# Side-chain swaps in a nanobody against a DUF2288 protein

The surface covered by this nanobody spans helices, strands and loops of a DUF2288 domain-containing protein from Chromatiaceae, and it mixes hydrophobic side chains with acidic ones. All structures and binding effects described here are computed, and none has been measured.

Target sequence: MTQQDPAVVDGTPLEQDDALLRAKLNQETARAPWSSLQRFFAQGKVIRVAAGLDLIETALRIARDDTAALGAAIEAGEVGPIPDAEARDWFAREAEVWALVIAPWVLVQEAGCTSGSTPTPAHG

Starting nanobody: QLQLVESGGGLVQAGGSMRLSCAASRNVILYVMGWHRQAPGKQRELVAKIFSTYTDYADSVKGRFTISRDNTKNTVYLQMNSLKVEDTAVYYCAAETPGRLSPYWGQGTQVTVSS

Folding the sequences together gives this model.
């Protein structure tokens, strides 16, 4: 089994245990207005994750450079730069997004547009 | 893994122009792509980097060099204008991701600027 070098974000090594990293990423995910992320968008730092994908799992795959799991989603346009038309639509609708930083990227996923209320983590 | 192959280097007169290419073996849209150079006896230095549409340049090349990408060809370019003898170096393509501590590197292409 080949171990890759530990990932580094802002000079801080990422957690090696997937369960612990997943928990950290979930804790760091924030709901924000798309309008508040315009600086990151203008800098090319925004990666859009399609609404049907799990944002935390996608972030984990990016953090691990897991090309096998990510490749199909990238080729399908489900993970990647946000298309200009979609960004303009989110801005016009004052959409909210779940946002998660994995430097240099800010991963975003449209939040709760089908619920009419603030989404919360699922509870049993 | 990811393979990077540089091309386009060679001999050019000072004041001239040259375009380097870096072909990647797969999609690199989620990578910070960059060009570095190493002149004889010097440390490798960053020249330019690109992430999505964001670009950044070393002060010594601003206004003369332009990094760009063609995602349909998995290729990153460095357009070098107004070349100076001090630009002589081996130029390396690099791909960085939070998933790796070390970048992926190409093998390099020689650029020689003659006066």
């Amino acid at each position: 089994m080949t171990q890759q070098d530990p990932a580094v974000v802002d000079g801080t090594p990422l957690e090696q245990d997937d369960a612990l990293l997943r928990a950290k990423l979930n804790q760091e995910t924030a709901r924000a207005p798309w309008s508040s992320l315009q600086r990151f968008f203008a800098q090319g730092k925004v990666i859009r994750v399609a609404a049907g994908l799990d944002l935390i799992e996608t972030a984990l795959r990016i953090a691990r450079d897991d090309t096998a799991a990510l490749g199909a989603a990238i080729e399908a346009g489900e993970v990647g730069p946000i298309p200009d038309a979609e960004a303009r639509d989110w801005f016009a609708r004052e959409a909210e997004v779940w946002a998660l930083v994995i430097a240099p990227w800010v991963l975003v996923q449209e939040a709760g547009c089908t619920s009419g209320s603030t989404p919360t983590p699922a509870h049993g | 893994q990811l393979q990077l192959v540089e091309s386009g280097g060679g001999l050019v007169q000072a004041g001239g122009s040259m375009r380097l290419s870096c072909a990647a073996s797969r999609n690199v849209i989620l990578y910070v792509m960059g060009w570095h150079r190493q002149a004889p006896g010097k440390q490798r230095e960053l020249v330019a980097k690109i992430f999505s549409t964001y670009t950044d340049y070393a002060d010594s090349v601003k206004g003369r060099f332009t990094i760009s990408r063609d995602n349909t060809k998995n290729t990153v370019y460095l357009q070098m204008n107004s070349l100076k003898v001090e630009d002589t170096a081996v130029y390396y393509c690099a791909a960085e991701t939070p998933g790796r501590l070390s970048p992926y590197w190409g093998q390099g292409t020689q650029v020689t600027v003659s006066s």

Numbering runs sequentially along each chain and follows no antibody scheme. Each trial alters the template, meaning the best design so far, which is initially the starting nanobody.

## 1. Leu101Arg

Does Leu101Arg, replacing a CDR3 leucine that rests against target Asp5 and Val8, improve complementarity at the interface?

No, predicted binding is about the same, and the template keeps leucine. The arginine finds no lasting partner, which suggests that the leucine's contacts contribute little.

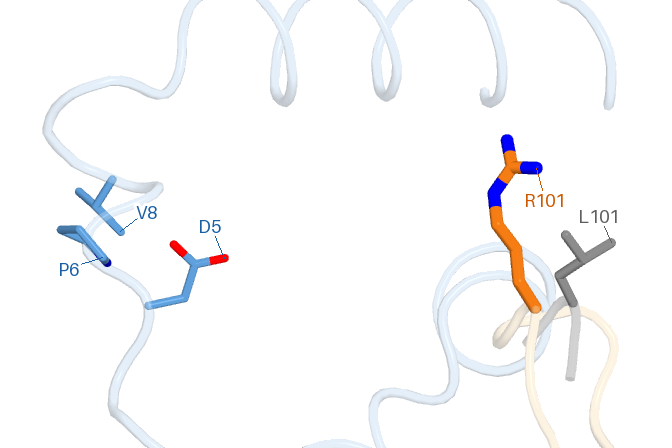
Leu101Arg, with the old side chain gray, the new one orange, and target Asp5, Pro6 and Val8 blue. In every panel, a dashed line is a polar contact in that particular model; the description keeps to bonds found in a majority of the models.

## 2. Tyr31Lys/Pro98Leu

Tyr31 in CDR1 hydrogen-bonds to target Asp65, while Pro98 in CDR3 lies against target Ile102 and Trp105. Should Tyr31Lys/Pro98Leu go into affinity maturation?

No, the pair is predicted to undermine binding. The variant cannot be placed reliably on the target. Losing either the aromatic ring or proline's rigidity could be responsible.

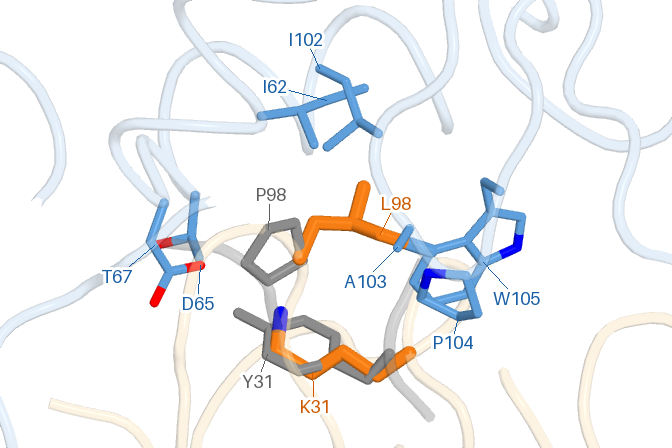
Tyr31Lys/Pro98Leu near target Asp65, Thr67, Ile102 and Trp105.

## 3. Ser52Leu/Thr97Gly

Ser52 in CDR2 grazes target Gly44 and Pro81, and Thr97 in CDR3 brushes target Ile62 and Asp65. Which binds more strongly, Ser52Leu/Thr97Gly or the template?

The template does, by a wide predicted margin. No convincing complex emerges for the variant. Such light contacts do not explain the loss, though leucine might crowd its neighbours or glycine might loosen CDR3.

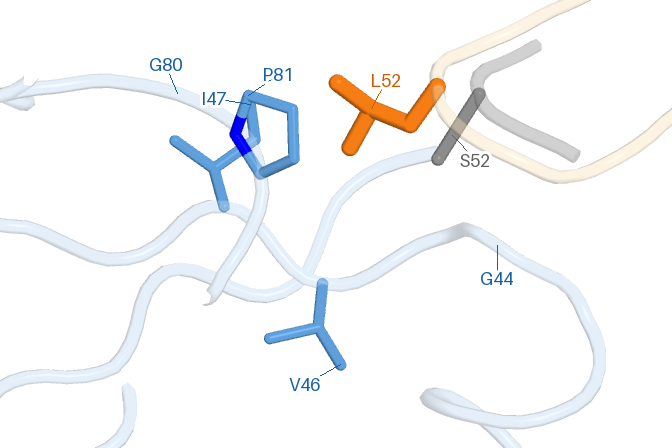
Ser52Leu near target Gly44, Ile47 and Pro81.

## 4. Tyr31Phe

What happens to binding when Tyr31Phe removes the hydroxyl from the CDR1 tyrosine that bonds to target Asp65?

It is expected to go down, and the nanobody's placement becomes uncertain. Because the ring remains, the hydroxyl probably matters as a hydrogen-bond donor to the carboxylate.

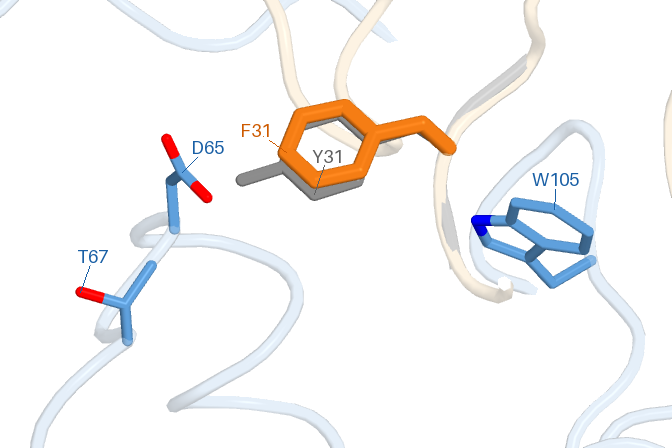
Tyr31Phe laid onto the template's pose, with target Asp65, Thr67 and Trp105.

## 5. Tyr31Leu/Ser52Asn

Does Tyr31Leu/Ser52Asn weaken binding? It replaces the CDR1 partner of target Asp65 and the CDR2 serine skirting target Gly44 and Pro81.

Yes, predicted binding is weaker, with no dependable binding geometry. Leucine cannot supply tyrosine's hydrogen bond, a plausible cause, although the asparagine may also contribute.

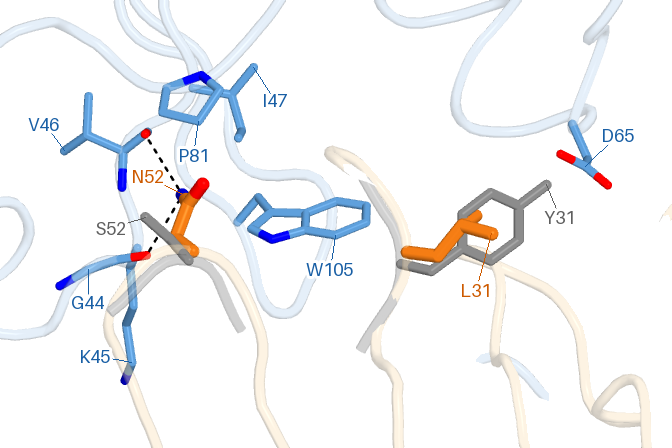
Tyr31Leu/Ser52Asn near target Gly44, Asp65, Pro81 and Trp105.

## 6. Phe51Trp/Gly99Tyr

Phe51 in CDR2 sits against target Gly44, Lys45 and Trp105. Gly99 in CDR3 only skims target Asp5, Ala7, Ile62, Ala63 and Asp65. How would you describe the impact of Phe51Trp/Gly99Tyr?

The predicted impact is strongly positive, and this variant becomes the template. Trp51 still meets target Gly44 and Trp105 and adds a hydrogen bond to the Gln43 backbone, presumably through the indole NH that phenylalanine lacks. Tyr99 nestles among target Val9, Leu14, Ala63, Ile102 and Ala103, forming a backbone-to-backbone hydrogen bond with the last.

Elsewhere, CDR1 gains contacts with target Thr67, Ala68 and Ile74, while binder Pro98 leaves target Ile102 and Trp105. Extra nonpolar burial and hydrogen bonding probably explain the gain, but this trial cannot divide the credit between the swaps.

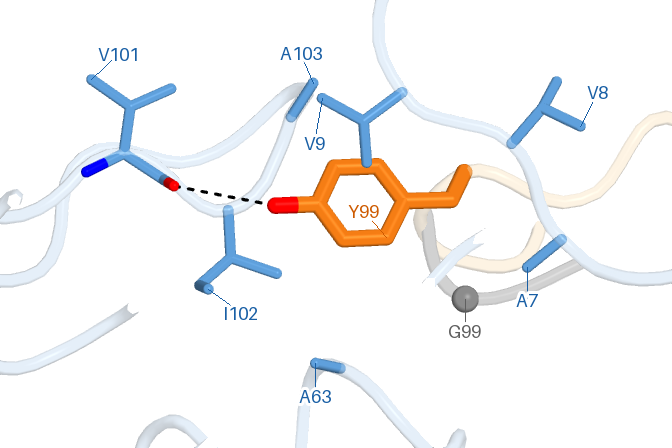
Gly99Tyr, with the old binder laid onto the new pose, near target Val9, Ala63, Ile102 and Ala103.

## 7. Trp51Asp

Does Trp51Asp improve the fit where the CDR2 tryptophan meets target Gln43, Gly44 and Trp105?

No, computed binding worsens sharply, and no reliable arrangement is found. A small, charged aspartate probably replaces neither the indole's broad surface nor its hydrogen-bond donor.

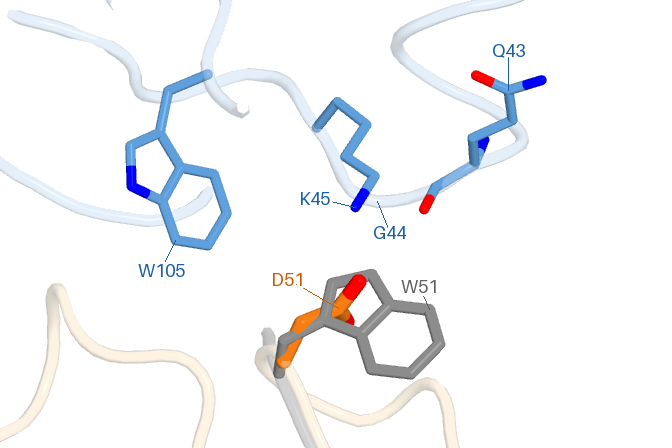
Trp51Asp laid onto the template's pose, with target Gln43, Gly44, Lys45 and Trp105.

## 8. Asn27Val/Tyr54Trp

Asn27 in CDR1 touches target Ile74. Tyr54 in CDR2 covers target Ala42, Gln43 and Gly44, bonding to the Ala42 backbone. Should Asn27Val/Tyr54Trp be carried forward?

No, it is expected to reduce affinity. Val27 contacts target Thr67 and Ile74, while Trp54 retains target Ala42 and Gly44 but loses Gln43 and the hydrogen bond. Binder Arg26 trades its bond to target Thr67 for a salt bridge and a backbone bond with target Asp65. The losses may outweigh the gains, but neither swap can be singled out.

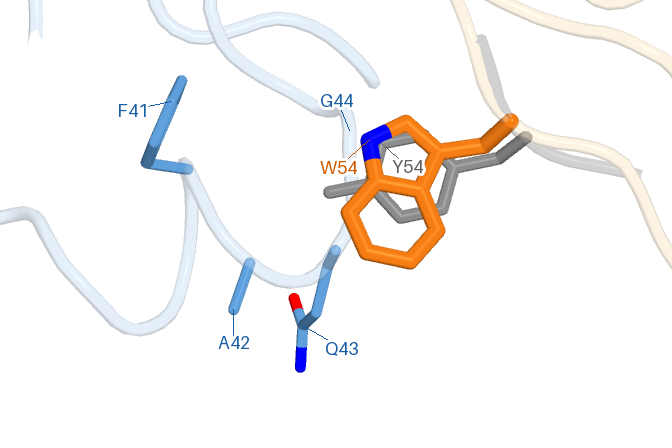
Tyr54Trp beside target Phe41, Ala42, Gln43 and Gly44.

## 9. Arg26Tyr/Tyr99Phe

Arg26 in CDR1 bonds to target Thr67 and touches Ala68, while Tyr99 in CDR3 occupies the nonpolar patch around target Ile102. How does Arg26Tyr/Tyr99Phe rank against the template?

The template is predicted to bind far more strongly. The variant has no trustworthy pose, leaving it unclear whether the cost arises at position 26, position 99 or both.

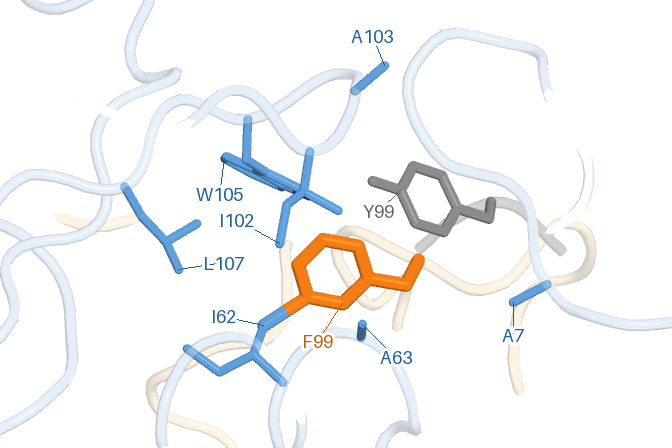
Tyr99Phe near target Ala7, Ala63, Ile102 and Ala103.

## 10. Leu101Lys

In the current template, Leu101 in CDR3 has no persistent contact with the target. What happens to binding with Leu101Lys?

It is predicted to go up, and the variant becomes the template. Lys101 rests on target Ala7, and binder Ser102 gains a hydrogen bond to target Asp5. Lysine may suit this edge by offering a hydrocarbon stem and a water-friendly tip. Charge alone is a doubtful explanation, since arginine makes no evident difference in trial 1, albeit on an earlier template.

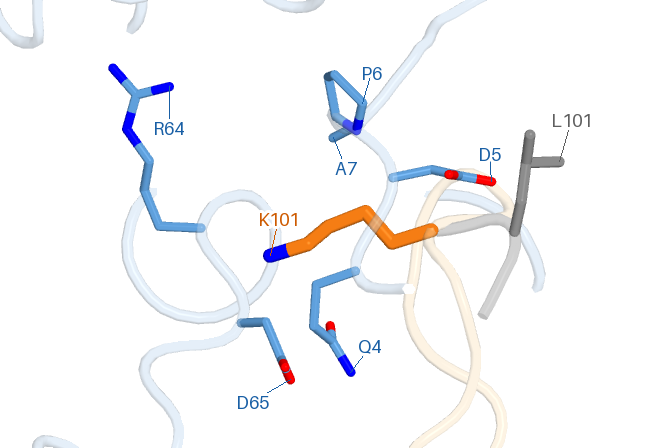
Leu101Lys near target Asp5, Ala7, Arg64 and Asp65.

## 11. Tyr99Gly

Tyr99 in CDR3 now touches target Ala7, Val9, Leu14, Ala63, Ile102 and Ala103. Does Tyr99Gly weaken binding?

Yes, modelled binding falls steeply. Glycine makes only glancing contacts and loses the backbone bond to target Ala103. Binder Pro98 returns to target Ile102 and Trp105, while binder Leu30 and Ser102 lose their hydrogen bonds. This single reversal supports a major role for tyrosine, probably as an anchor that also positions other contacts.

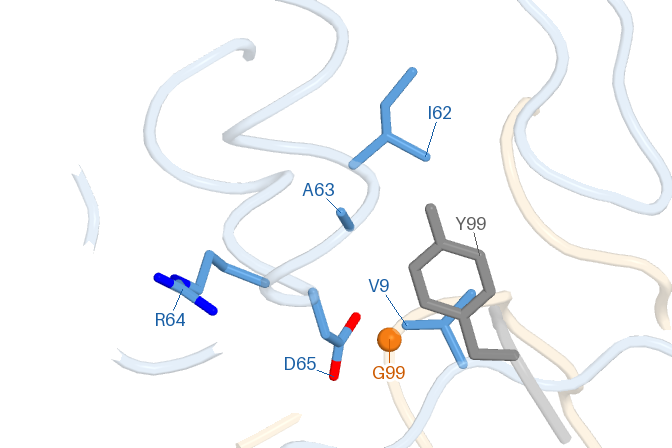
Tyr99Gly, with the old binder laid onto the new pose, near target Val9, Ile62, Ala63 and Asp65.

## 12. Leu30Ile

Leu30 in CDR1 tucks among target Ile47, Ile62, Thr67, Ile74 and Val79, with a backbone hydrogen bond to target Trp105. What is the impact of Leu30Ile?

It is strongly negative in the prediction. Isoleucine keeps the hydrogen bond but misses target Ile62 and Val79, and binder Tyr31 loses its bond to target Thr67. The two side chains are isomers, so shape is the likely issue: isoleucine branches closer to the backbone and seems to fill this pocket less well.

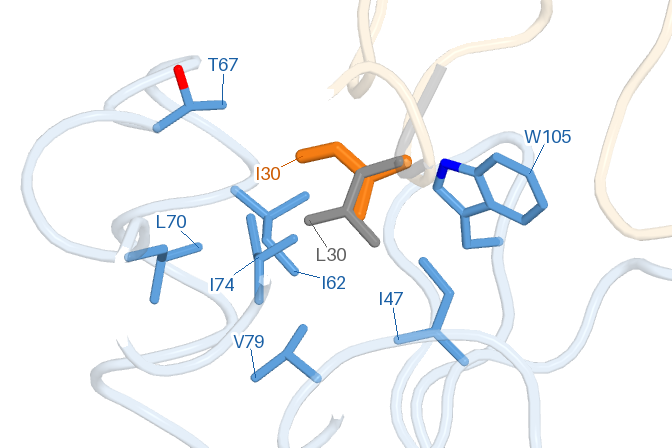
Leu30Ile among target Ile47, Ile62, Ile74 and Val79.

## 13. Tyr31Ser/Lys101Leu

Tyr31 in CDR1 bonds to target Asp65 and Thr67, and Lys101 in CDR3 touches target Ala7. Does Tyr31Ser/Lys101Leu improve complementarity?

No, predicted binding is much worse. Ser31 loses both bonds and merely grazes target Trp105, while Leu101 contacts target Val8. Binder Arg26 exchanges its bond to target Thr67 for a salt bridge to target Asp65. Earlier trials suggest that either swap could be costly.

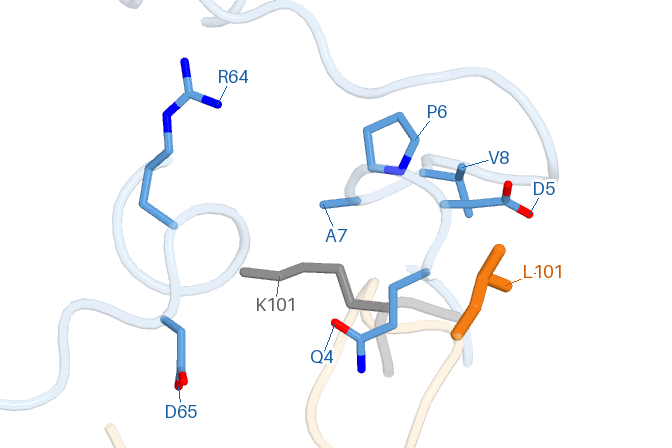
Lys101Leu near target Asp5, Ala7 and Val8.

## 14. Asn27Met

Should Asn27Met, which replaces the CDR1 asparagine lying against target Ile74, enter affinity maturation?

No, it is expected to undermine binding severely. Methionine touches target Ile74 and Glu75, but binder Tyr99 loses target Val9 and Leu14, and binder Ser102 loses its bond to target Asp5. The local contacts do not explain the drop, which may reflect these more distant losses.

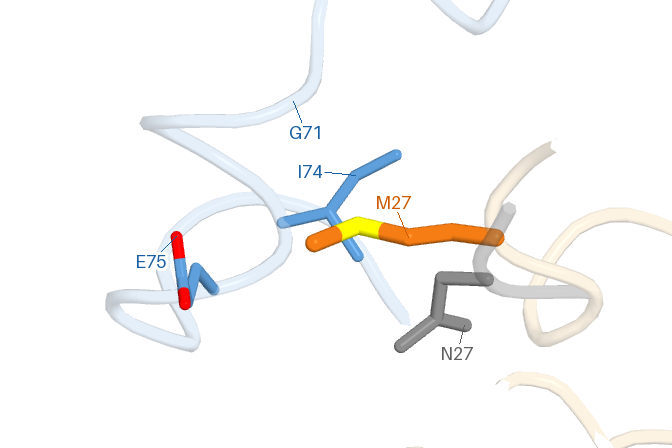
Asn27Met beside target Gly71, Ile74 and Glu75.

## 15. Trp51Thr/Pro98Trp

Trp51 in CDR2 engages target Gln43, Gly44 and Trp105, and Pro98 in CDR3 now leans on target Asp65. Which binds more strongly, Trp51Thr/Pro98Trp or the template?

The prediction heavily favors the template and gives the variant no well-defined placement. Threonine may leave a gap, and tryptophan may crowd or reshape CDR3, but their effects cannot be separated.

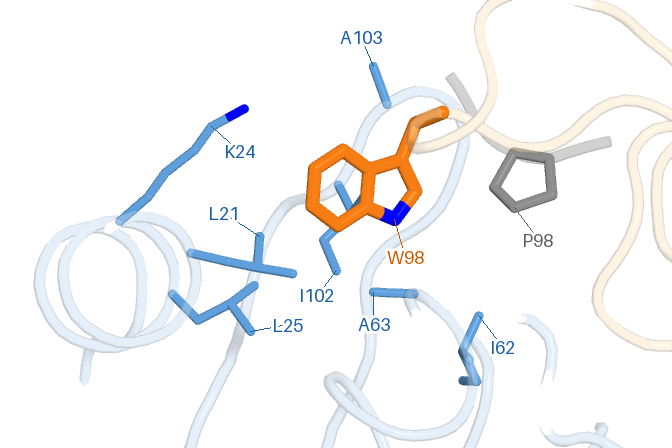
Pro98Trp near target Leu21, Leu25, Ile62 and Ile102.

## 16. Tyr31Ser

What happens to binding when Tyr31Ser alone replaces the CDR1 partner of target Asp65 and Thr67?

Computed binding drops a long way. Serine again just brushes target Trp105, and binder Arg26 again forms a salt bridge with target Asp65. This swap therefore suffices for a large loss, even with Lys101 retained. Together with trial 4, it suggests that the position needs both a hydroxyl and the reach to deliver it.

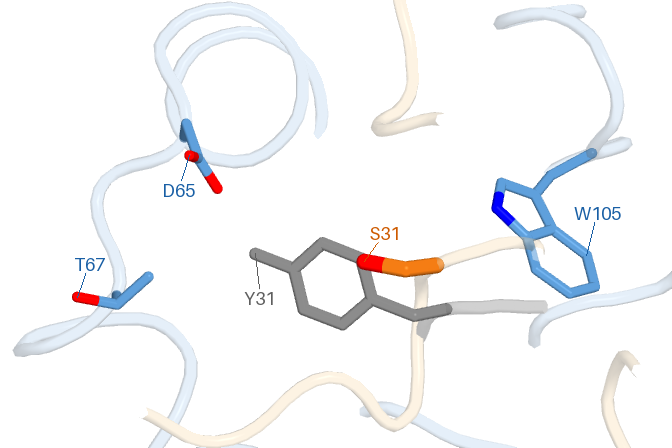
Tyr31Ser near target Asp65, Thr67 and Trp105.

## 17. Tyr99Val

Does Tyr99Val weaken binding, given that the CDR3 tyrosine spans a target patch including Val9, Leu14, Ala63 and Ile102?

Yes, predicted affinity is far lower. Valine sits against target Ala63, Arg64 and Asp65, without the backbone bond to Ala103. Although hydrophobic, it is probably too short to cover the patch.

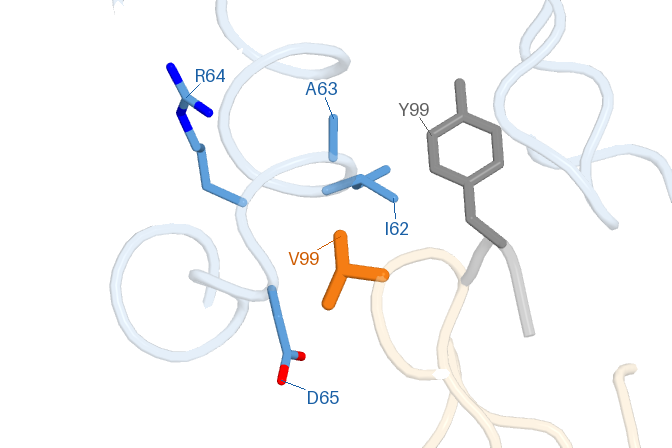
Tyr99Val, with the old binder laid onto the new pose, beside target Ile62, Ala63, Arg64 and Asp65.

## 18. Tyr99Gly/Ser102Gly

In CDR3, Tyr99 fills that same patch and Ser102 bonds to target Asp5. How would you describe the impact of Tyr99Gly/Ser102Gly?

The expected impact is strongly negative. Gly99 keeps the backbone bond to target Ala103 but none of the ring's packing, and Gly102 has no stable contact. A new bond from binder Lys101 to the target Ala63 backbone does not compensate. Backbone pairing seems insufficient without the ring, though the second swap clouds that inference.

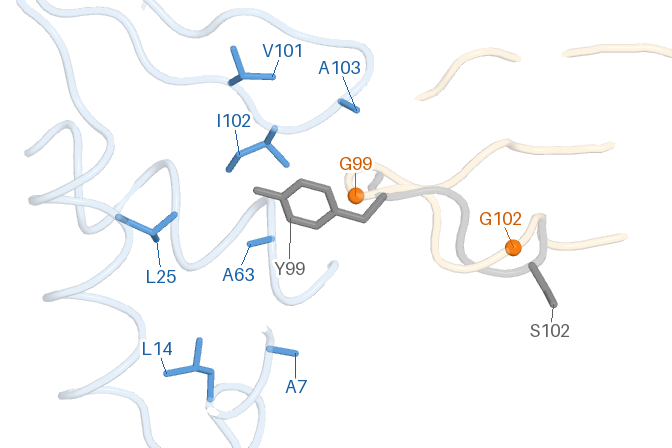
Tyr99Gly/Ser102Gly with target Ala7, Leu14, Ile102 and Ala103.

## 19. Trp51Asp

With Lys101 now in the template, does Trp51Asp improve the fit of CDR2, where tryptophan contacts target Gln43, Gly44 and Trp105?

No, modelled binding worsens greatly. Asp51 forms a salt bridge with target Lys45, but the nanobody shifts: its Leu30 loses target Ile74 and Val79, and its Val32 loses target Trp105. The charge pair apparently cannot repay the lost packing.

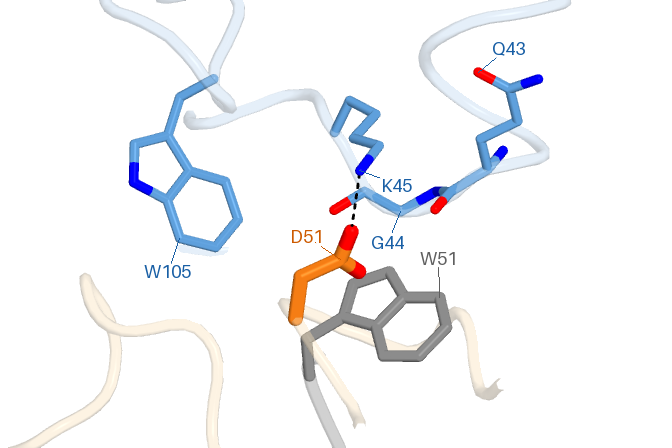
Trp51Asp near target Gln43, Gly44, Lys45 and Trp105.

## What this target wants from a binder

The best design is the template from trial 10. It carries Phe51Trp/Gly99Tyr/Leu101Lys and is predicted to bind far better than the starting nanobody.

Final nanobody: QLQLVESGGGLVQAGGSMRLSCAASRNVILYVMGWHRQAPGKQRELVAKIWSTYTDYADSVKGRFTISRDNTKNTVYLQMNSLKVEDTAVYYCAAETPYRKSPYWGQGTQVTVSS

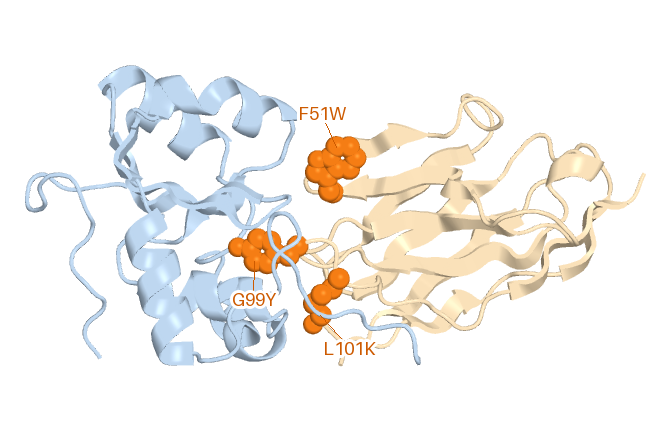
The final complex, with the target pale blue, the binder pale orange and the Phe51Trp/Gly99Tyr/Leu101Lys side chains as orange spheres.

The predictions favor an interface built on binder positions 30, 31, 51 and 99. Position 30 suits leucine, whose shape fits the target pocket lined by Ile47, Ile62, Ile74 and Val79. Position 31 suits tyrosine, which carries a hydroxyl out to target Asp65 and Thr67. Position 51 suits a large aromatic against target Gly44 and Trp105; tryptophan adds a hydrogen bond there, though it is never compared with phenylalanine in isolation. Position 99 suits tyrosine, which covers the nonpolar patch from target Val9 and Leu14 to Ile102 and Ala103.

Around this core, the predictions favor Lys101 and Asn27 on the binder. Keeping its Arg26, Ser52, Tyr54, Thr97, Pro98 and Ser102 is prudent, although that evidence comes only from paired swaps. They argue against shrinking the aromatic anchors, removing the hydroxyl at position 31, moving the branch at position 30, or trading broad packing for a salt bridge.